# Swapping side chains on an antibody against an AsnC family regulator

The target is a bacterial AsnC family transcriptional regulator, or possibly one domain of it: MAISAYALVRISPNKVKTVVQEARKIPGVKVVHPVTGPYDAIIYLEAADMKELGKVILAEIHGLDGVIDTTTCLVVEYD

The starting binder is an antibody Fv, with VH and VL each numbered sequentially: VH: QVQLVESGPGRVKPSQTLSLTCTVSGDSSTSKRLAYNWIRQPAGKELEWIGRIFNSGLTAYNPSLKSRVTISVDRSKNEFSLTLNSVTAADTAVYFCGRLDRLTYPEYWGQGTLVTVSS VL: AIQMTQSPSTLSASVGDRVTITCRASQDIYDALAWYQQKPGKAPKLLIYDADNLASGVPTRFSGSGSGTEFTLTISSLQPDDFASYYCQQDDGTLTFGRGTKVEIK

Predicted structure:
Amino acid sequence: MAISAYALVRISPNKVKTVVQEARKIPGVKVVHPVTGPYDAIIYLEAADMKELGKVILAEIHGLDGVIDTTTCLVVEYD
Amino acid sequence: QVQLVESGPGRVKPSQTLSLTCTVSGDSSTSKRLAYNWIRQPAGKELEWIGRIFNSGLTAYNPSLKSRVTISVDRSKNEFSLTLNSVTAADTAVYFCGRLDRLTYPEYWGQGTLVTVSS
Amino acid sequence: AIQMTQSPSTLSASVGDRVTITCRASQDIYDALAWYQQKPGKAPKLLIYDADNLASGVPTRFSGSGSGTEFTLTISSLQPDDFASYYCQQDDGTLTFGRGTKVEIK
Repeated sequence: MAISAYALVRISPNKVKTVVQEARKIPGVKVVHPVTGPYDAIIYLEAADMKELGKVILAEIHGLDGVIDTTTCLVVEYD
Repeated sequence: QVQLVESGPGRVKPSQTLSLTCTVSGDSSTSKRLAYNWIRQPAGKELEWIGRIFNSGLTAYNPSLKSRVTISVDRSKNEFSLTLNSVTAADTAVYFCGRLDRLTYPEYWGQGTLVTVSS
Repeated sequence: AIQMTQSPSTLSASVGDRVTITCRASQDIYDALAWYQQKPGKAPKLLIYDADNLASGVPTRFSGSGSGTEFTLTISSLQPDDFASYYCQQDDGTLTFGRGTKVEIK
């Protein structure tokens, strides 16, 4: 069962461009948008399961130089 | 200084599996994110990316090869490997391994190893 | 996948000439374009990254320009050591090379 999520990312000043470019290379990351407001980028991603999602969020996205923190919002479906 | 060296058999029979290893030496706790790549080049032709593996174990593959390719890492040996199934003569090429991370350079390439697919 | 169209495929020039090689991406890749030099029997060598940044140890006669979908590598005064093939490269998660430009010294 596939999982869809959004990562709301805070990024150090002057590193937004680099983080956006490198995030696009990570498997499972589908769209990366730099944004205004309390976050610096919003990332849409898909993973096969929660273990893979953890690798994308914790190991790869959060590990990018310049990422201060991430907030993960899982996509939910209502009947 | 970081060095990458490809190793494996120089000849593989058609329909069999090509297996290569890239040994990484001179590194250490290098940096925040690394991805190791496999790239090949048939004689007189363009470079073709095969795929990469990240520190997390995530992989990305060239869509044209994805059904036949596996890349894995053995951190205890500082090695990463390429497996390409069901090879044909079209898979004859020089195979390179490389660390091509734009966040932390310089880039490192292996010297390349020729793999010939023939009976 | 993003396709890279590189031109010309072959270029003949004399020592001292200004050489220009172009690369076109099938969609916007911002400035995320690299240029490589490859000599026969050797691995590719990075010349330019992010469209216009000269890699360490690369002679200043090499320069890059462009953004979006159109990119150019320029060798301001061709030297004998510059006989090689040149490739552009982009990486949006799928790493793609141009078909290459062989520079032959006339």

The site spans two helical stretches of the target, around E22 and V56, and nearby loops. It mixes charged residues (R24, K25, E22, E60) with nonpolar ones (P27, V56, L64). At the start, VH covers the nonpolar patch and both glutamates, while VL meets K17, Q21, R24 and K25.

Nothing here is measured: every structure and every effect on binding is a model's prediction. Each mutant is built on the running best and compared with it.

## 1. VH 59 and VL 30

The swaps are T to W at VH position 59, which grazes target P27, and Y to Q at VL position 30, which rests on target R24. Does predicted binding improve on the starting design?

No, it declines, and the start remains the running best. W59 still only grazes P27, Q30 all but lets go of R24, and VH R102 now lies near the like-charged target K25. Losing a flat ring against the arginine may be part of the cost.

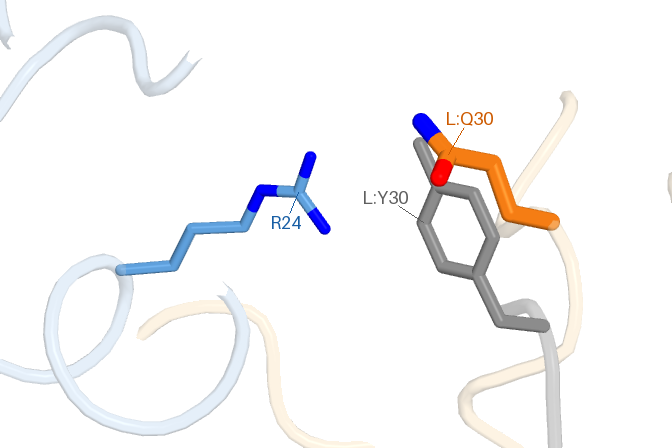
Y to Q at VL position 30 beside target R24, with the old side chain gray, the new one orange and target residues blue. These views use one predicted model apiece and draw its polar contacts as dashes; the text counts only contacts that most of the models share.

## 2. VH 54, VL 50 and VL 92

This mutant has F to Y at VH position 54, D to N at VL position 50 and D to L at VL position 92. F54 lies against target I26, P27 and E60, D50 has no lasting contact, and D92 brushes R24 and K25. Do the swaps damage the interface?

No, they are predicted to benefit binding, and all three carry forward. Y54 keeps P27 and E60, N50 hydrogen-bonds to Q21 and K25, and L92 settles against R24. VL G93 gains a backbone-to-backbone hydrogen bond with K25, and VH D101 no longer crowds the like-charged E22. These gains probably outweigh the loss of VL D31's salt bridge to K17 and a backbone hydrogen bond between VH S56 and E60.

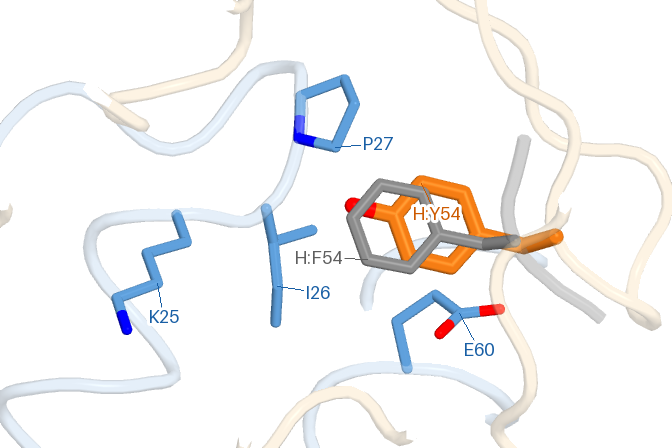
F to Y at VH position 54, with target K25, I26, P27 and E60.

## 3. VH 56, VH 103 and VL 30

Here the swaps are S to D at VH position 56, L to E at VH position 103 and Y to F at VL position 30. The old residues respectively hydrogen-bond to target E60, touch E22 and rest on R24. Would ordering this mutant give a better binder?

No, the prediction is a far worse one, with no reliable placement on the target. Both new acids would face glutamates, so repulsion is a plausible cause.

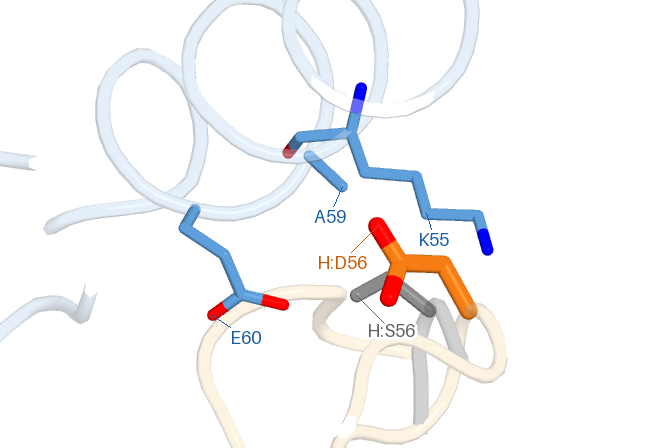
S to D at VH position 56, overlaid on the earlier pose, with target K55, A59 and E60.

## 4. VH 55 and VL 91

N to S at VH position 55, which makes no stable contact, joins D to E at VL position 91, which touches target K25. What is the impact on binding strength?

Predicted strength increases, and both swaps enter the running best. S55 stays clear of the target, while E91 keeps touching K25 and adds a salt bridge. Glutamate's extra carbon probably helps it reach the lysine's charge, though S55 may also contribute.

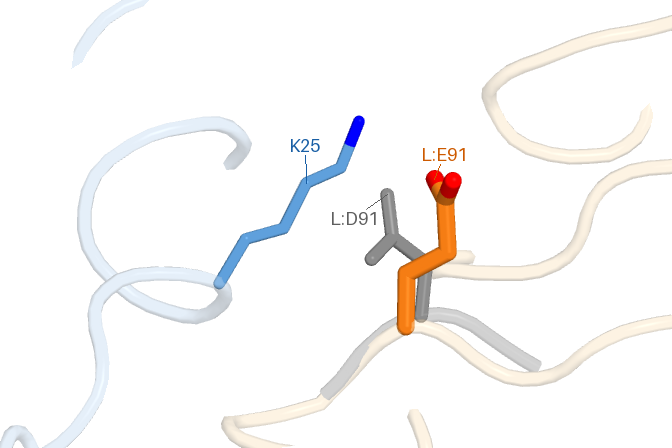
D to E at VL position 91, with target K25.

## 5. VH 33 and VH 56

The mutant carries R to M at VH position 33, which currently sits against target G63, and S to T at VH position 56, which hydrogen-bonds to E60. Is it a weaker binder?

Yes, it is predicted to be much weaker, and it docks differently. M33 lies among P27, E52, V56 and I57, while T56 touches P27 and hydrogen-bonds to the K25 backbone. The old residues may help hold the original orientation.

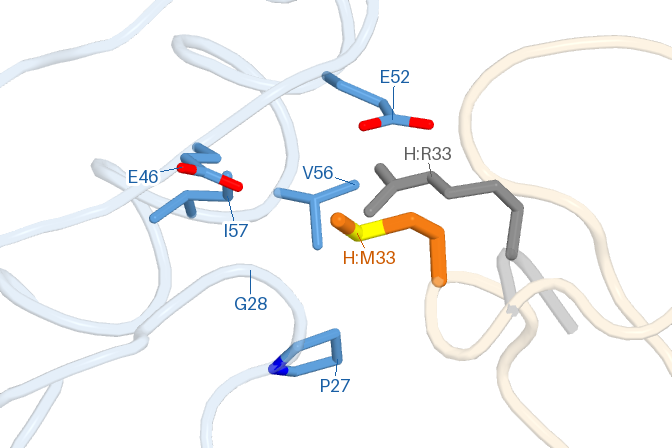
R to M at VH position 33, the old binder overlaid on the new pose, with target P27, E52, V56 and I57.

## 6. VL 30 and VL 31

Y to L at VL position 30 replaces the ring on target R24, and D to E at VL position 31 lengthens a residue that touches and hydrogen-bonds to Q21. How does this fare against the running best?

It fares far worse in the model, which cannot place it with confidence. Leucine lacks the flat face of tyrosine, and glutamate may overshoot Q21.

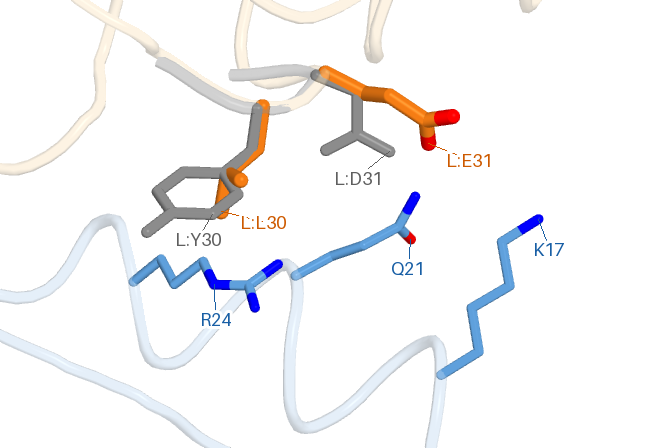
Y to L at VL position 30 and D to E at VL position 31, overlaid on the earlier pose, with target K17, Q21 and R24.

## 7. VH 56, VH 102 and VL 30

The swaps are S to R at VH position 56, R to V at VH position 102 and Y to W at VL position 30. S56 hydrogen-bonds to target E60, R102 now forms a salt bridge with that same glutamate, and Y30 rests on R24. Does binding improve?

No, it is predicted to decline. R56 takes over the E60 salt bridge and touches A59, V102 only skims E22, and W30 stays on R24. E60 seemingly trades two polar partners for one.

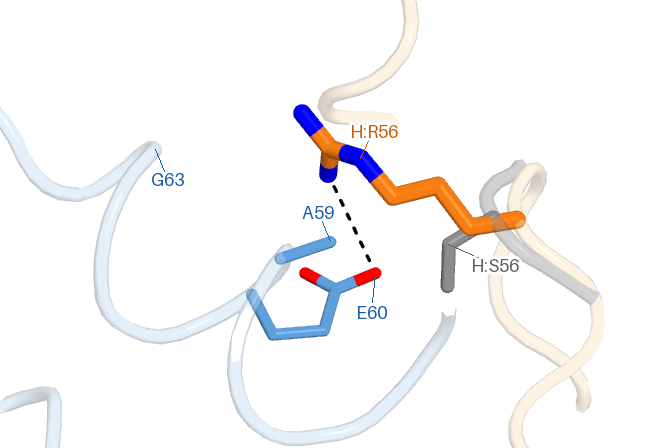
S to R at VH position 56, with target A59, E60 and G63.

## 8. VH 102 and VL 31

R to K at VH position 102 alters the salt-bridge partner of target E60, and D to G at VL position 31 removes the side chain bonded to Q21. Does the interface suffer?

Yes, predicted binding suffers badly, and no trustworthy pose emerges. Lysine keeps the charge but has less reach than arginine, while glycine may loosen its loop. Either could be responsible.

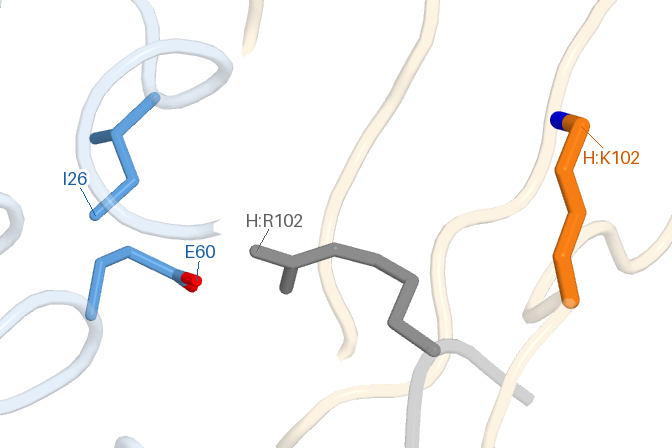
R to K at VH position 102, overlaid on the earlier pose, with target I26 and E60.

## 9. VH 58, VH 60 and VL 50

This mutant combines L to Y at VH position 58, A to W at VH position 60 and N to D at VL position 50. L58 nestles among target P27, E52, K55 and V56, and A60 touches P27. N50 now touches Q21 and hydrogen-bonds to E22 and K25. Is this a better binder to order?

No, it is expected to be far worse, and the pose shifts. Y58 hydrogen-bonds to E52 and keeps V56 but loses P27 and K55, while W60 stays on P27. D50 pairs with K25 but sits near the like-charged E22. VH L103 gains contact with E22, but VH Y105 loses its hold there, and VH R102 loses its E60 bridge. The two large rings may not fit this patch.

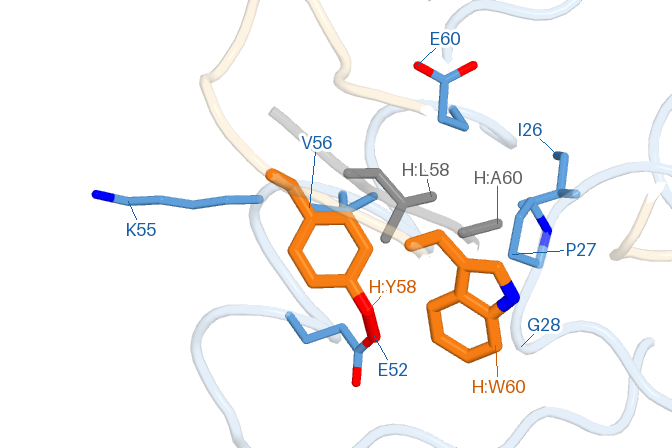
L to Y at VH position 58 and A to W at VH position 60, with target P27, E52, K55 and V56.

## 10. VH 31, VL 50 and VL 92

The swaps are S to G at VH position 31, N to D at VL position 50 and L to Q at VL position 92. S31 has no regular contact, N50 bonds to target E22 and K25, and L92 leans on R24. What happens to binding strength?

It decreases in the prediction. G31 stays off the target, Q92 hardly meets R24, and D50 again pairs with K25 close to E22. As in the previous mutant, VH L103 meets E22 while VH Y105 and R102 lose their bonds to E22 and E60. Those losses and the looser cover on R24 may add up.

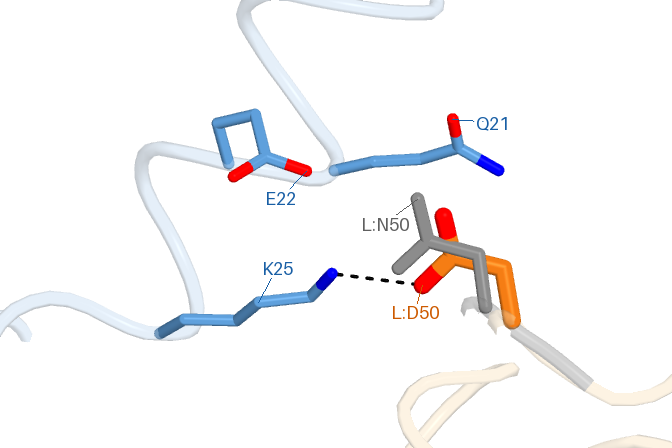
N to D at VL position 50, with target Q21, E22 and K25.

## 11. VH 33 and VL 91

R to K at VH position 33, beside target G63, comes with E to I at VL position 91, which forms a salt bridge with K25. Does this weaken the binder?

Yes, greatly, according to the model, which settles on no dependable pose. Isoleucine cannot answer the charge on K25, a likely cost, though R33 is also missing from another mutant that loses the original pose.

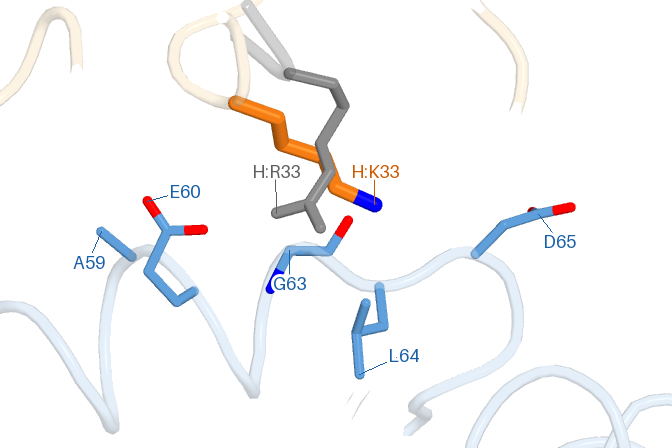
R to K at VH position 33, overlaid on the earlier pose, with target E60, G63, L64 and D65.

## 12. VH 56, VL 30 and VL 31

Here S to E at VH position 56 accompanies Y to Q at VL position 30 and D to W at VL position 31. The old residues meet target E60, R24 and Q21, respectively. How does the mutant fare?

Far worse, by prediction, with its placement left uncertain. An acid facing E60, a missing ring at R24 and extra bulk at Q21 could each contribute.

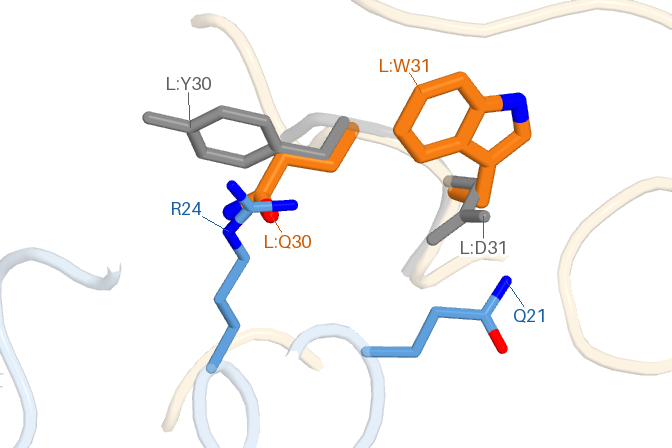
Y to Q at VL position 30 and D to W at VL position 31, overlaid on the earlier pose, with target Q21 and R24.

## 13. VH 56 and VL 30

S to R at VH position 56 replaces the hydrogen-bond partner of target E60, and Y to S at VL position 30 shrinks the residue covering R24. Is binding improved over the running best?

No, predicted binding falls sharply. R56 forms a salt bridge with E60 and S30 hydrogen-bonds to R24, but VH R102 loses its own bridge and VH Y105 lets go of E22. The two arginines may compete for E60, and serine covers little of R24.

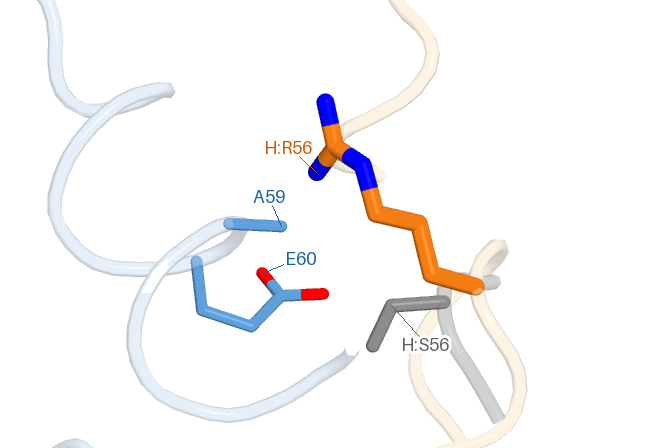
S to R at VH position 56, with target A59 and E60.

## 14. VH 57 and VH 106

The swaps are G to E at VH position 57, which brushes target K55, and P to K at VH position 106, which has no persistent contact. Do they harm the interface?

No, binding is predicted to benefit, and this becomes the running best. E57 still only brushes K55 and K106 stays off the target, so the contacts do not explain the gain. Longer-range attraction or altered loop shape might.

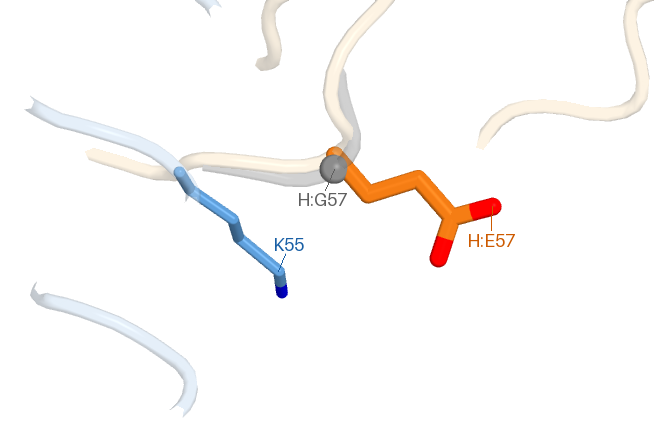
G to E at VH position 57, with target K55.

## 15. VH 54 and VL 50

This mutant has Y to W at VH position 54, which lies on target P27 and E60, and N to Y at VL position 50, which hydrogen-bonds to E22 and K25. Would it be a better binder to order?

No, a worse one is predicted. W54 keeps both contacts, and Y50 spreads across Q21, E22 and K25, hydrogen-bonding to E22. VH S56 adds contact with E60, and VH R102 gains a salt bridge to E22. However, VL A32 loses its contact with K25 and VL G93 its backbone bond, suggesting that the added bulk disturbs a close fit around that lysine.

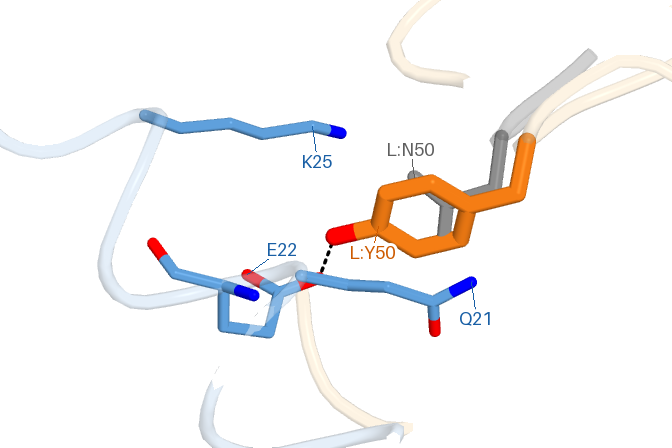
N to Y at VL position 50, with target Q21, E22 and K25.

## 16. VH 58 and VL 30

L to S at VH position 58 shortens the residue lying among target P27, E52, K55 and V56, and Y to F at VL position 30 takes the hydroxyl off the ring on R24. What is the effect on binding strength?

Computed strength decreases. F30 still rests on R24, but S58 reaches only V56, and VL A32 loses K25. Serine probably leaves the patch underfilled.

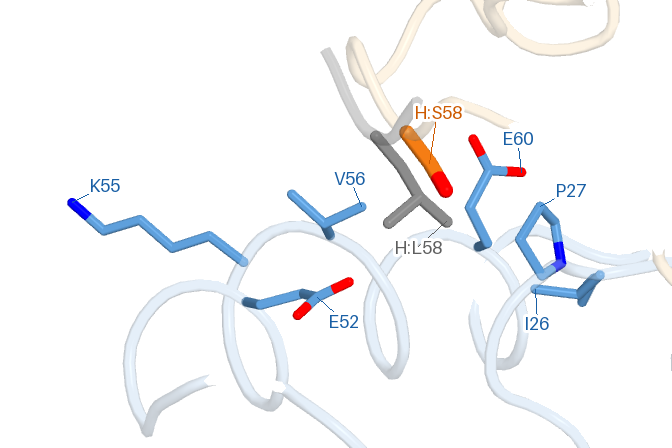
L to S at VH position 58, with target P27, E52, K55 and V56.

## 17. VL 50 and VL 92

The swaps are N to D at VL position 50, which bonds to target E22 and K25, and L to K at VL position 92, which leans on R24. Is the binder weaker?

Not weaker, just about equivalent in the prediction, so the running best stays. D50 touches Q21 and forms a salt bridge with K25 near E22, while K92 skims R24, K25 and K30. Attraction and repulsion may roughly cancel, so aspartate at 50 is not always costly.

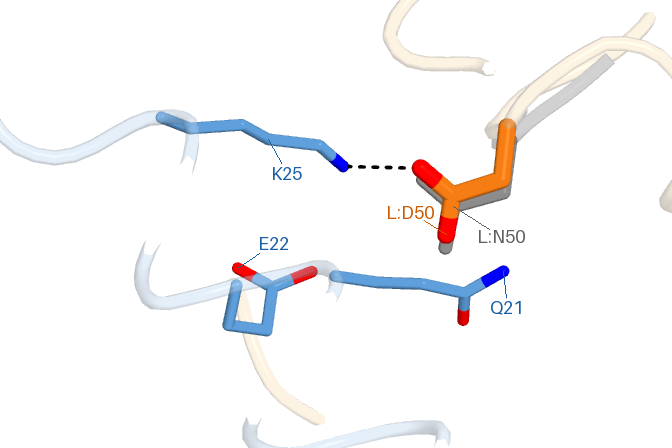
N to D at VL position 50, with target Q21, E22 and K25.

## The best design and what the target wants

Mutant 14 is the best overall, predicted to bind far better than the start and with a confidently modelled interface. It carries VH Y54, S55, E57 and K106, and VL N50, E91 and L92: VH: QVQLVESGPGRVKPSQTLSLTCTVSGDSSTSKRLAYNWIRQPAGKELEWIGRIYSSELTAYNPSLKSRVTISVDRSKNEFSLTLNSVTAADTAVYFCGRLDRLTYKEYWGQGTLVTVSS VL: AIQMTQSPSTLSASVGDRVTITCRASQDIYDALAWYQQKPGKAPKLLIYNADNLASGVPTRFSGSGSGTEFTLTISSLQPDDFASYYCQQELGTLTFGRGTKVEIK

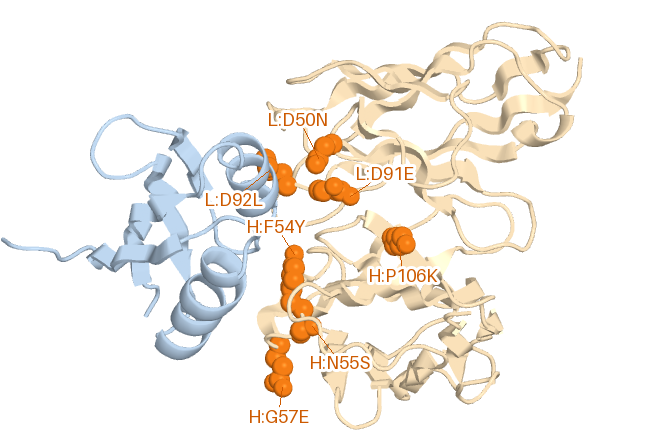
The final complex, with the target pale blue, the binder pale orange and side chains that differ from the start as orange spheres.

Because swaps always come in groups, preferences at single positions are inferences. The predictions favor closely surrounding target K25, with an acid at VL 91, hydrogen bonds from VL N50 and VH Y105, which both also bond to target E22, and the small VL A32 and G93 alongside. Target R24 suits cover from VL Y30 and L92, and target Q21 suits the short, polar VL D31.

Across the site, the predictions favor an aromatic ring at VH 54, leucine at VH 58 and alanine at VH 60 around target P27. Target E60 is best served by a small hydroxyl at VH 56 and arginine at VH 102, and VH R33 is worth keeping.

They argue against acids at VH 56 or 103, arginine at VH 56, replacing VL Y30 or D31, and extra bulk at VL 50 or VH 58 and 60. A new salt bridge appears to be a poor bargain when it displaces contacts already in place.